Mutating a minibinder against a Paraclostridium acetyltransferase family protein

Target sequence: MLITDRLAIRNLTIDDLDILYEYRNNKECSKYQRWEDTSKIYIEYLIDKEKYKIFGVDTGNFAIVNKTSNVIVGDIFFSIKDKTITLGYTIAPKYQRKGYAFEILSEVLLYIDKSFQDYETVALVDPLNEPSIKLLEKLEFVREEYIEKLKSFLYVKV

Starting binder sequence: MSEAELREIRRELRQAFKEYKRVSKPSSRSRSLALRGLSVEGGSVRGLEAQLEAARFFVRELSQRSGPADREVRRRFRQAIDRLEELIEEAEQ

A model of the two together, with the target as the first chain:
């Protein structure tokens, strides 16, 4: 289990459903995400599909939670394929601007450095998503290319 | 030179710097050099020269260390230097 000063990563659970549904259907939160289905039925299916995955082993979606209350504040996507780790993240709107994304992603990057020798770590970001670009640059990612099919910049961790 | 060659050398430098971080604690100057060298997009001579400056800095830093892991990382940067020098010469023709 990955833990920071204020946060932890754990599996999604059915208790997360209402909060996850709420922020995935928030216009500002979904603006730059590629979520095709944000119905409650699909999110319940997603939770069931992801609940037994192992962080750092399986490709999947995981909860970012307040470590004291265990309340979900966002989620992280962690994909492992072809010596490449792809990260995605969302912080729910009411928890934004508290440094949570920087805090949790800093710890994930330290974990990757220790556990995944010779891997590249990447993130895909919409060119208009300035807050995410600034966060990635602060985390020492650099812009590697633009992927036309995905309408996204590829950022790579240095 | 091709975009594929430019992506390959950037990848090699990123991996060498990752190995450097495992054998040492990078100073803020060394982090800045790596980020500056790897942030320049495209295949300009200017971008290759920034990468060469960074790689040479890391070879010098590692030359003051004697462990087998230090020597291996130094070798990786040296190989990158040789490749970068060839690419710069090619680009200036």
């Amino acid at each position: 289990m990955l833990i920071t000063d204020r946060l932890a990563i754990r599996n999604l659970t059915i208790d997360d459903l209402d909060i996850l549904y709420e922020y995935r259907n928030n216009k500002e939160c979904s603006k730059y995400q590629r979520w095709e289905d944000t119905s409650k039925i699909y999110i319940e299916y997603l939770i069931d599909k992801e609940k037994y995955k192992i962080f750092g082993v399986d490709t999947g979606n995981f909860a970012i939670v307040n470590k004291t209350s265990n309340v979900i504040v966002g989620d992280i996507f962690f994909s492992i394929k072809d010596k490449t780790i792809t990260l995605g993240y969302t912080i729910a709107p009411k928890y934004q601007r508290k440094g949570y994304a920087f805090e949790i992603l800093s710890e994930v990057l330290l974990y990757i450095d220790k556990s995944f020798q010779d891997y590249e770590t990447v993130a895909l970001v919409d060119p208009l998503n300035e807050p995410s670009i600034k966060l990635l640059e602060k985390l020492e990612f650099v812009r590697e290319e633009y992927i036309e099919k995905l309408k996204s910049f590829l950022y790579v961790k240095v | 030179m091709s975009e594929a060659e430019l992506r390959e050398i950037r990848r090699e430098l990123r991996q060498a710097f990752k190995e450097y971080k495992r054998v040492s604690k990078p100073s803020s100057r060394s982090r800045s050099l790596a980020l500056r060298g790897l942030s320049v997009e495209g295949g300009s001579v200017r971008g290759l020269e920034a990468q060469l400056e960074a790689a040479r800095f890391f070879v010098r830093e590692l030359s003051q260390r004697s462990g087998p892991a230090d020597r291996e990382v130094r070798r990786r940067f040296r190989q990158a230097i040789d490749r970068l020098e060839e690419l710069i010469e090619e680009a200036e023709q």

The site on this acetyltransferase family protein includes strand residues E120, T121, V142, R143, E144, V156 and K157, loop residues Q117, D118, Y119, E140 and V158, and helix residue D113. It mixes acidic side chains with valines and a few basic groups. The starting binder meets it with helix 1, helix 2 and the loop that follows. Below, residues numbered 93 or lower belong to the binder, and higher numbers belong to the target.

All structures here are computer models, and every binding outcome is a prediction drawn from them, not a measurement. Each variant is compared with the parent sequence, meaning the best design up to that point.

1. Q: F17, in helix 1, packs against target V158. How does F17→L fare? A: It ties with the parent sequence in silico and is not kept. Leucine only grazes V158, so the fuller contact of the aromatic ring appears dispensable here.

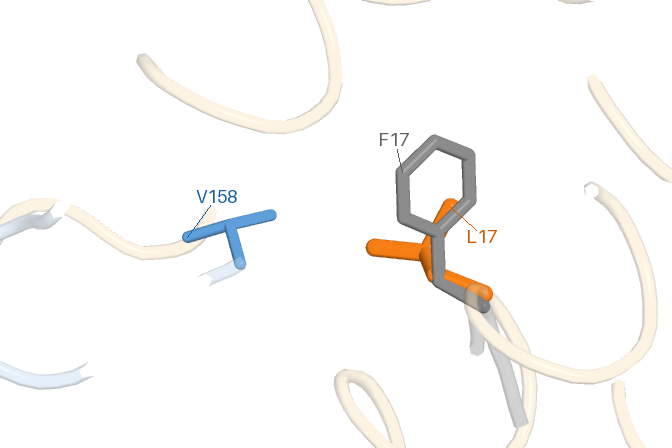
F17→L near V158, with the old side chain in gray, the new one in orange and target residues in blue. Each close-up shows one of several predicted models, with close polar atoms joined by dashes; some don't hold up in repeat predictions, and the text doesn't count them.

2. Q: L35, in helix 2, packs against E140 and V158, while P68, in helix 4, has no stable target contact. What follows from L35→R with P68→S? A: The variant underperforms by a wide margin in silico. R35 merely brushes E137, E140 and V142, forming no salt bridge, and S68 stays off the target. Lost hydrophobic packing is a likely cause, though replacing the proline may contribute.

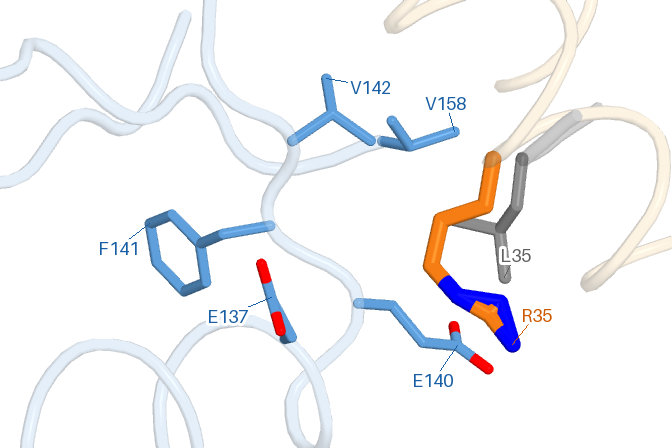
L35→R with target E137, E140, V142 and V158.

3. Q: E19, in helix 1, sits near the like charge of D118, and loop residue V40 makes no lasting target contact. What do E19→A and V40→G do together? A: This variant outperforms in silico and becomes the parent sequence. A19 has no steady contact, G40 forms a backbone-to-backbone hydrogen bond with R143, and Q15 gains a hydrogen bond to the Y119 backbone. Relief of charge repulsion and a more pliable loop are both plausible reasons, but their effects cannot be separated.

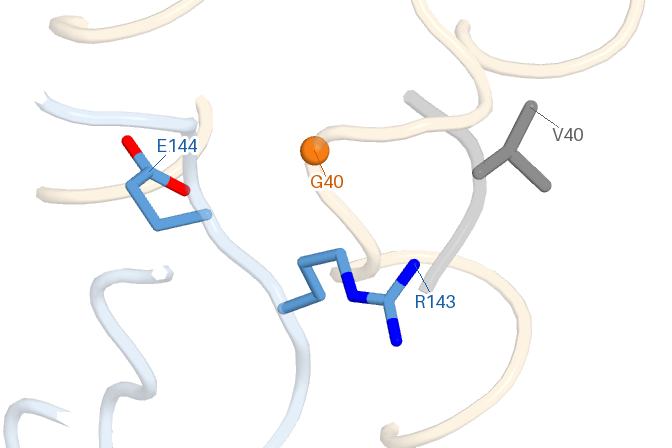
V40→G with target R143 and E144, the old binder overlaid on the new pose.

4. Q: Loop residue E41 packs against R143 and forms a salt bridge with it. What is the effect of E41→D? A: The in silico result is about level, and the parent sequence stays. The shorter aspartate has no stable target contact, suggesting that this salt bridge adds little.

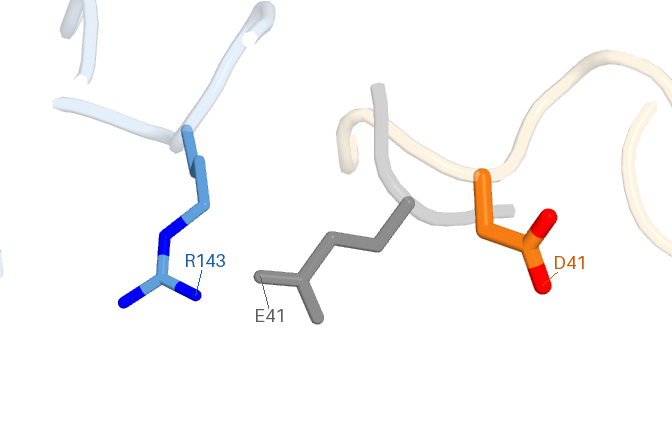
E41→D beside target R143.

5. Q: R31, in helix 2, forms a salt bridge with E140. How does R31→W compare? A: It underperforms in silico. W31 packs against E140 and V158, while L35 loses both contacts and K18 loses a salt bridge with E120. New interactions, including a K21 salt bridge with E140, apparently fail to compensate. The bulky ring may displace L35 as well as removing a useful charge.

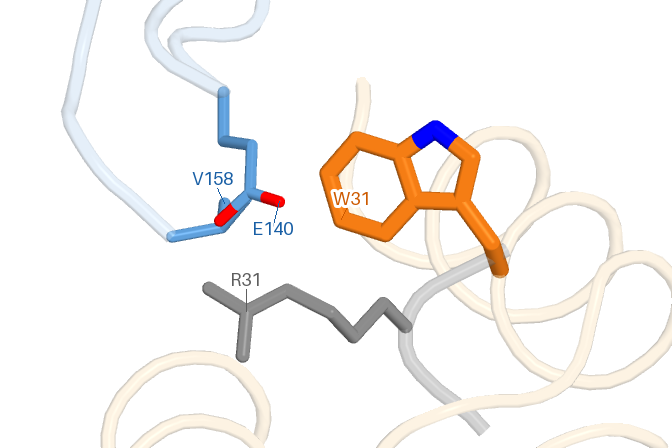
R31→W with target E140 and V158.

6. Q: A34, in helix 2, lightly touches V158. What happens with A34→E? A: In silico, it underperforms severely. E34 still only skims V158, but F17 loses its packing on V158, L35 its packing on E140, and G40 its backbone bond with R143. R14 gains contact with V158 and R22 a salt bridge with D113. A larger, charged side chain beside the valine probably unsettles the surrounding fit.

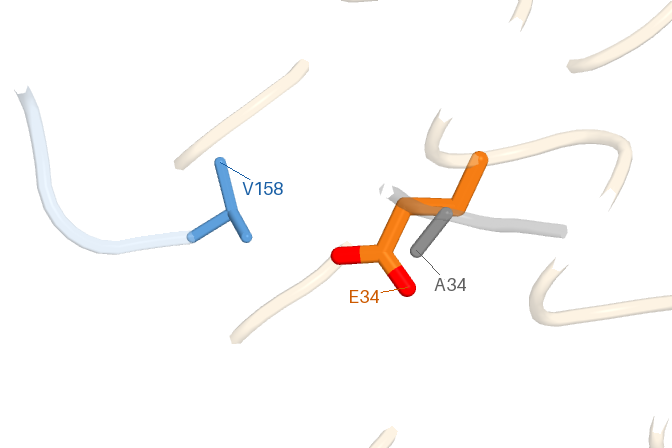
A34→E beside target V158.

7. Q: In helix 1, R10 forms a salt bridge with E144, while R14 pairs with E120 and E144 and packs against V156. What comes of R10→L with R14→E? A: The pair heavily underperforms in silico, and the model cannot place the binder reliably. Removing both positive charges and facing the glutamates with another acid likely spoils the charge match, although each mutation's share is unknown.

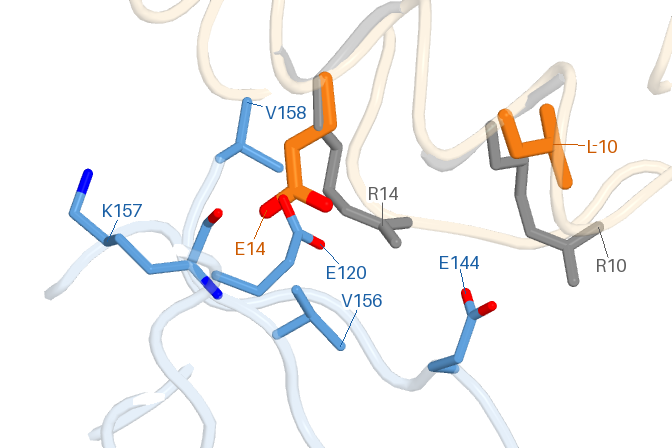
R10→L and R14→E overlaid on the earlier design's pose, with target E120, E144 and V156.

8. Q: R11, in helix 1, grazes E120, and R76, in helix 4, forms a salt bridge with D118. How do R11→P and R76→Y fare? A: They underperform drastically in silico, leaving the binding pose uncertain. Proline lacks the backbone NH that a helix relies on and may distort helix 1. Losing the R76 charge could add to the damage.

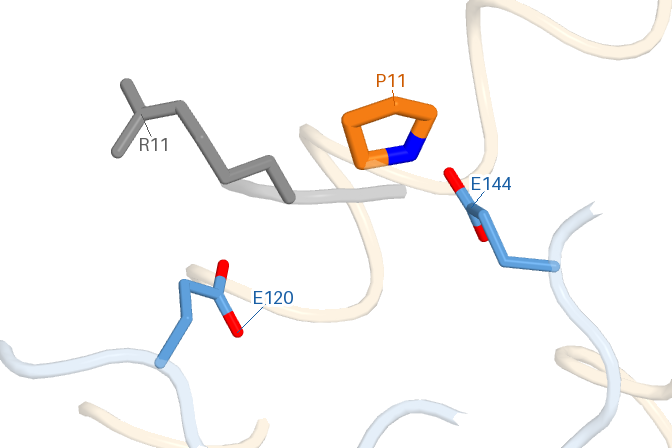
R11→P with target E120 and E144.

9. Q: K18, in helix 1, hydrogen-bonds to the Y119 backbone and pairs with E120, while R76 pairs with D118. What about K18→Q with R76→Y? A: This combination underperforms in silico. Q18 bonds to the V158 backbone instead, Y76 has no steady contact, and Q15 loses its hold on D118, Y119 and E120. This acidic stretch seems to prefer positive partners, but neither mutation is tested alone.

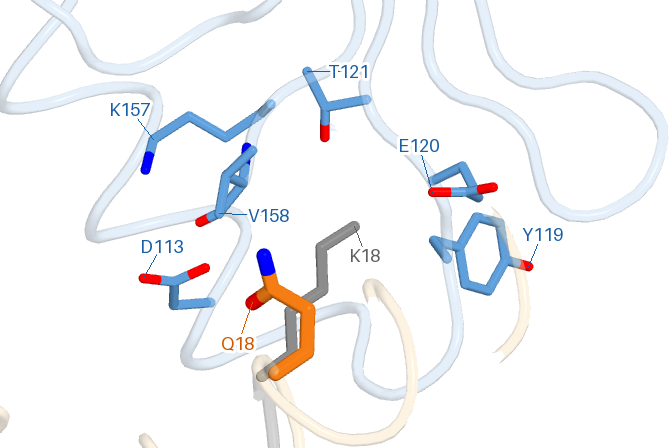
K18→Q with target Y119, E120 and V158.

10. Q: L35 rests against E140 and V158. How does L35→Y alone compare? A: Tyrosine underperforms leucine in silico. It packs against E140 and V142 but no longer against V158. Arginine here also gives up close V158 packing, which suggests that a compact aliphatic side chain fits best.

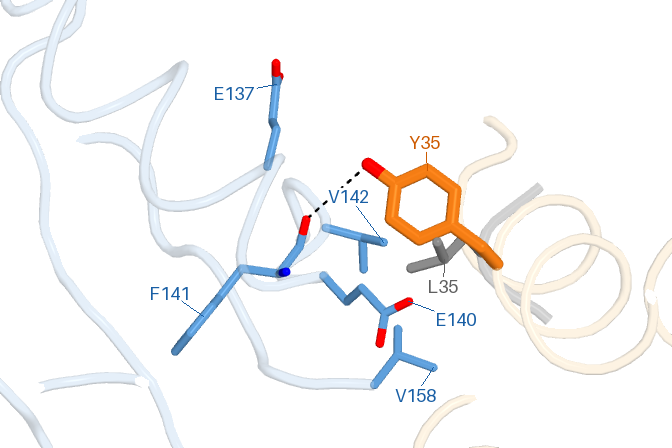
L35→Y with target E140, V142 and V158.

11. Q: K21, in helix 1, hydrogen-bonds to the V158 backbone while lying near the like charge of K157, and E41 pairs with R143. What results from K21→E with E41→A? A: The variant greatly underperforms in silico and has no dependable pose. Glutamate cannot donate lysine's hydrogen bond, and alanine cannot form a salt bridge. Since E41→D loses that bridge harmlessly, K21→E is the likelier cause.

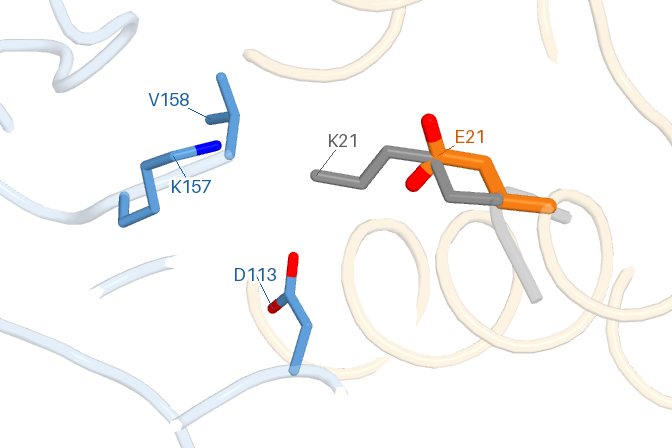
K21→E with target D113, K157 and V158.

12. Q: Neither V23, in helix 1, nor loop residue G42 contacts the target steadily. What do V23→T and G42→A do? A: The variant roughly matches the parent sequence in silico and is set aside. Both new residues remain off the interface, consistent with the unchanged outcome.

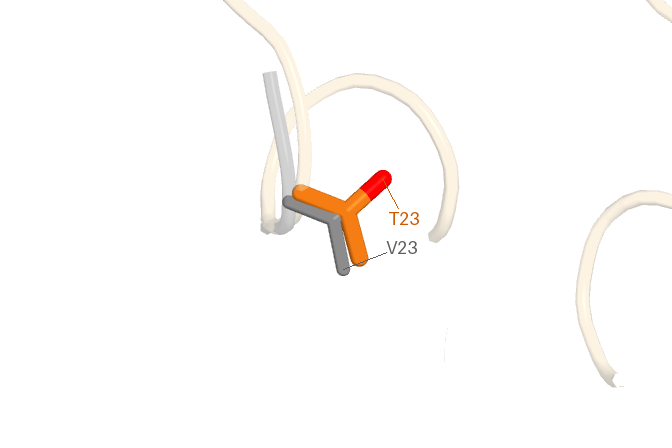
V23→T, with no target residue near enough to draw.

13. Q: R14 bridges to E120 and E144 and lies against V156. What is the effect of R14→L? A: The mutation underperforms in silico. L14 packs against E144 and V156, but the binder shifts. R10 trades its E144 salt bridge for a bond to the R143 backbone, and Q15 leaves D118 and Y119 as both it and K18 engage E144. Arginine's charge probably holds helix 1 in register in a way that packing alone cannot.

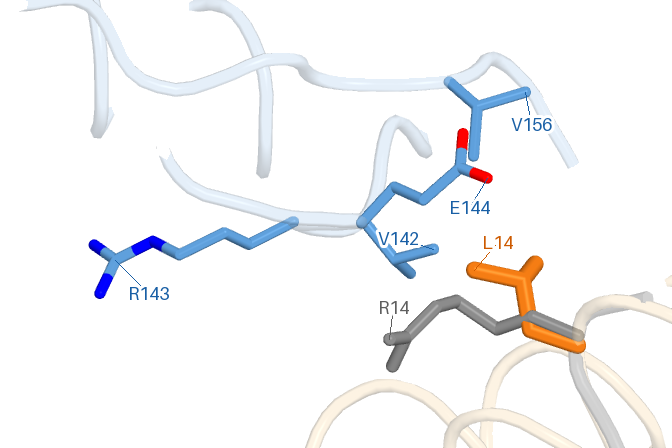
R14→L with target V142, R143, E144 and V156, the old binder overlaid on the new pose.

14. Q: E72 and E90, in helix 4, have no stable target contacts. How do E72→Q and E90→Q fare? A: In silico there is little difference, so the parent sequence stands. Neither glutamine engages the target, though L35 adds packing on V142. Removing negative charge away from the interface appears to offer little.

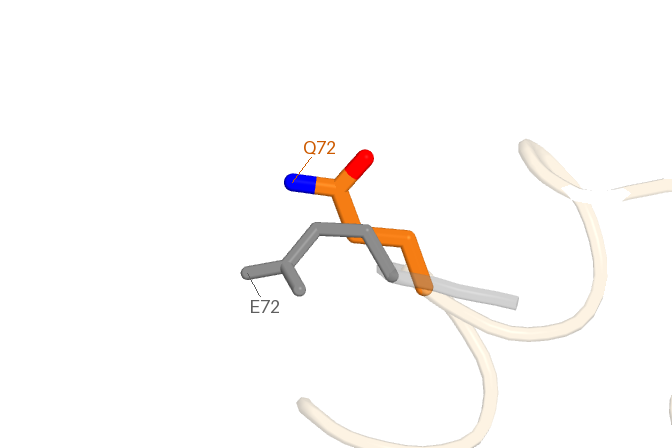
E72→Q, with no target residue within drawing range.

15. Q: K21 bonds to the V158 backbone, and loop residue L38 packs against the same valine. What follows from K21→Y with L38→T? A: Together they underperform in silico. Y21 makes no lasting contact, T38 only brushes V142, E144 and V158, and F17 loses its V158 packing. A looser grip around V158 is the likely explanation, and either mutation could be responsible.

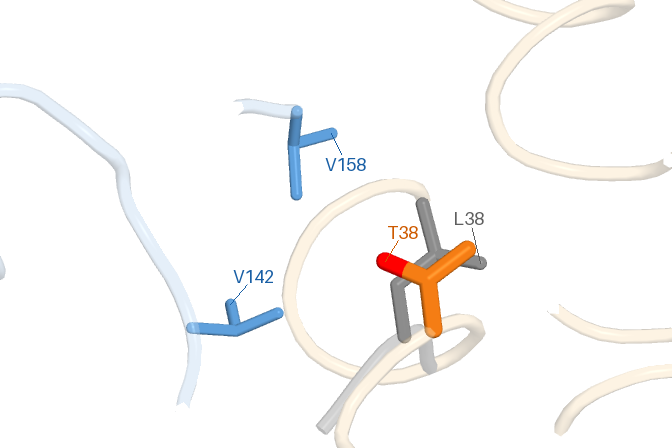
L38→T with target V142 and V158.

16. Q: K21 lies near K157 and bonds to the V158 backbone. How does K21→E fare by itself? A: It underperforms sharply in silico, so this mutation is enough for a large loss without E41→A. E21 has no steady contact, even with K157, and K18 loses its bond to the Y119 backbone. Lysine's hydrogen bond and positive charge on a largely acidic site seem to outweigh any repulsion from K157.

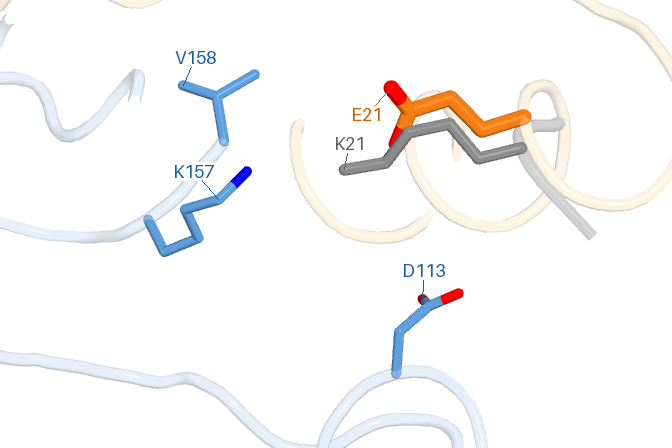
K21→E on its own, with target D113, K157 and V158.

17. Q: S24, in the loop after helix 1, has no stable target contact. What happens with S24→G? A: It outperforms in silico and is carried forward in the parent sequence. G24 stays off the target, but L35 and S39 now pack against V142, and S39 bonds to the R143 backbone, while L38 loses its V158 packing. No direct contact explains the gain; glycine may ease the turn and let helix 2 settle differently.

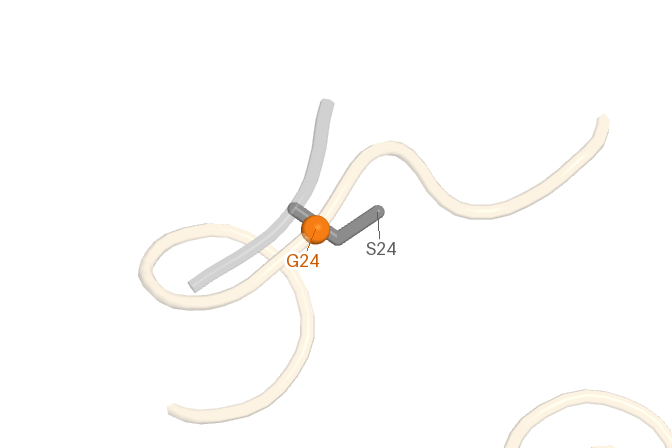
S24→G, with no target residue close enough to show.

18. Q: Loop residue S39 packs against V142 and bonds to the R143 backbone, while G47, in helix 3, has no steady target contact. What comes of S39→T with G47→N? A: The pair outperforms the parent sequence in silico, and both mutations are kept. T39 retains the R143 bond without the V142 packing, and N47 stays off the target. L38 regains V158, while G40 loses a backbone hydrogen bond to E144. The contacts do not clearly explain the gain or assign it to either mutation.

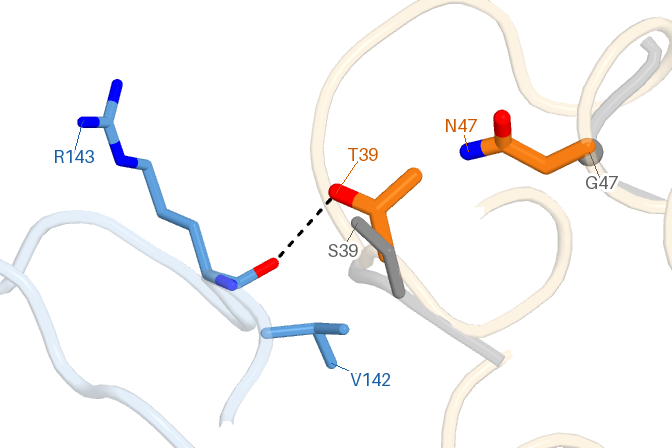
S39→T and G47→N with target V142 and R143.

That variant is the best overall. It carries E19→A, S24→G, S39→T, V40→G and G47→N, has a confidently modeled interface, and far outperforms the starting binder in silico.

Final binder sequence: MSEAELREIRRELRQAFKAYKRVGKPSSRSRSLALRGLTGEGGSVRNLEAQLEAARFFVRELSQRSGPADREVRRRFRQAIDRLEELIEEAEQ

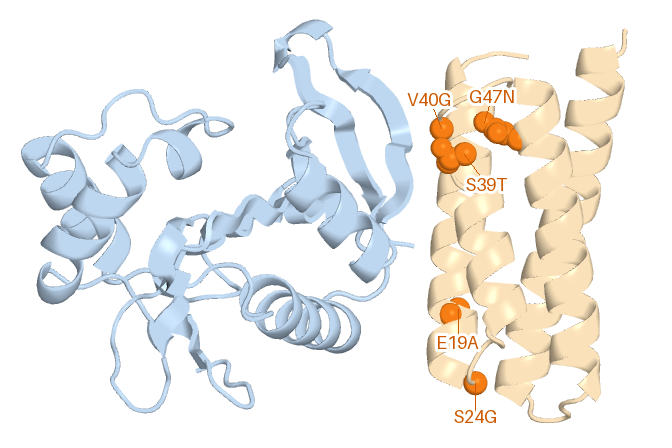
The final complex, with the target in pale blue, the binder in pale orange and side chains that differ from the start as orange spheres.

The predictions favor a positively charged, unbroken helix 1 facing the target's acids. R14 bridges E120 and E144, supported by R10 at E144 and by Q15 and K18 at Y119 and E120. Position 21 favors lysine, which bonds to the V158 backbone, and position 31 favors arginine opposite E140.

Around V142 and V158, the models prefer compact nonpolar side chains: leucine at 35 and alanine at 34, with L38 and F17 completing the packing, though leucine also serves at 17. T39 and G40 hydrogen-bond to R143 through backbone groups, while the E41 salt bridge appears optional. Glycine at 24 helps indirectly, and alanine at 19 removes a like charge beside D118.

The predictions argue against acids at 21 and 34, leucine at 14, and bulky aromatics at 31 and 35. On the evidence of paired mutations, they also disfavor an acid at 14, proline at 11 and arginine at 35.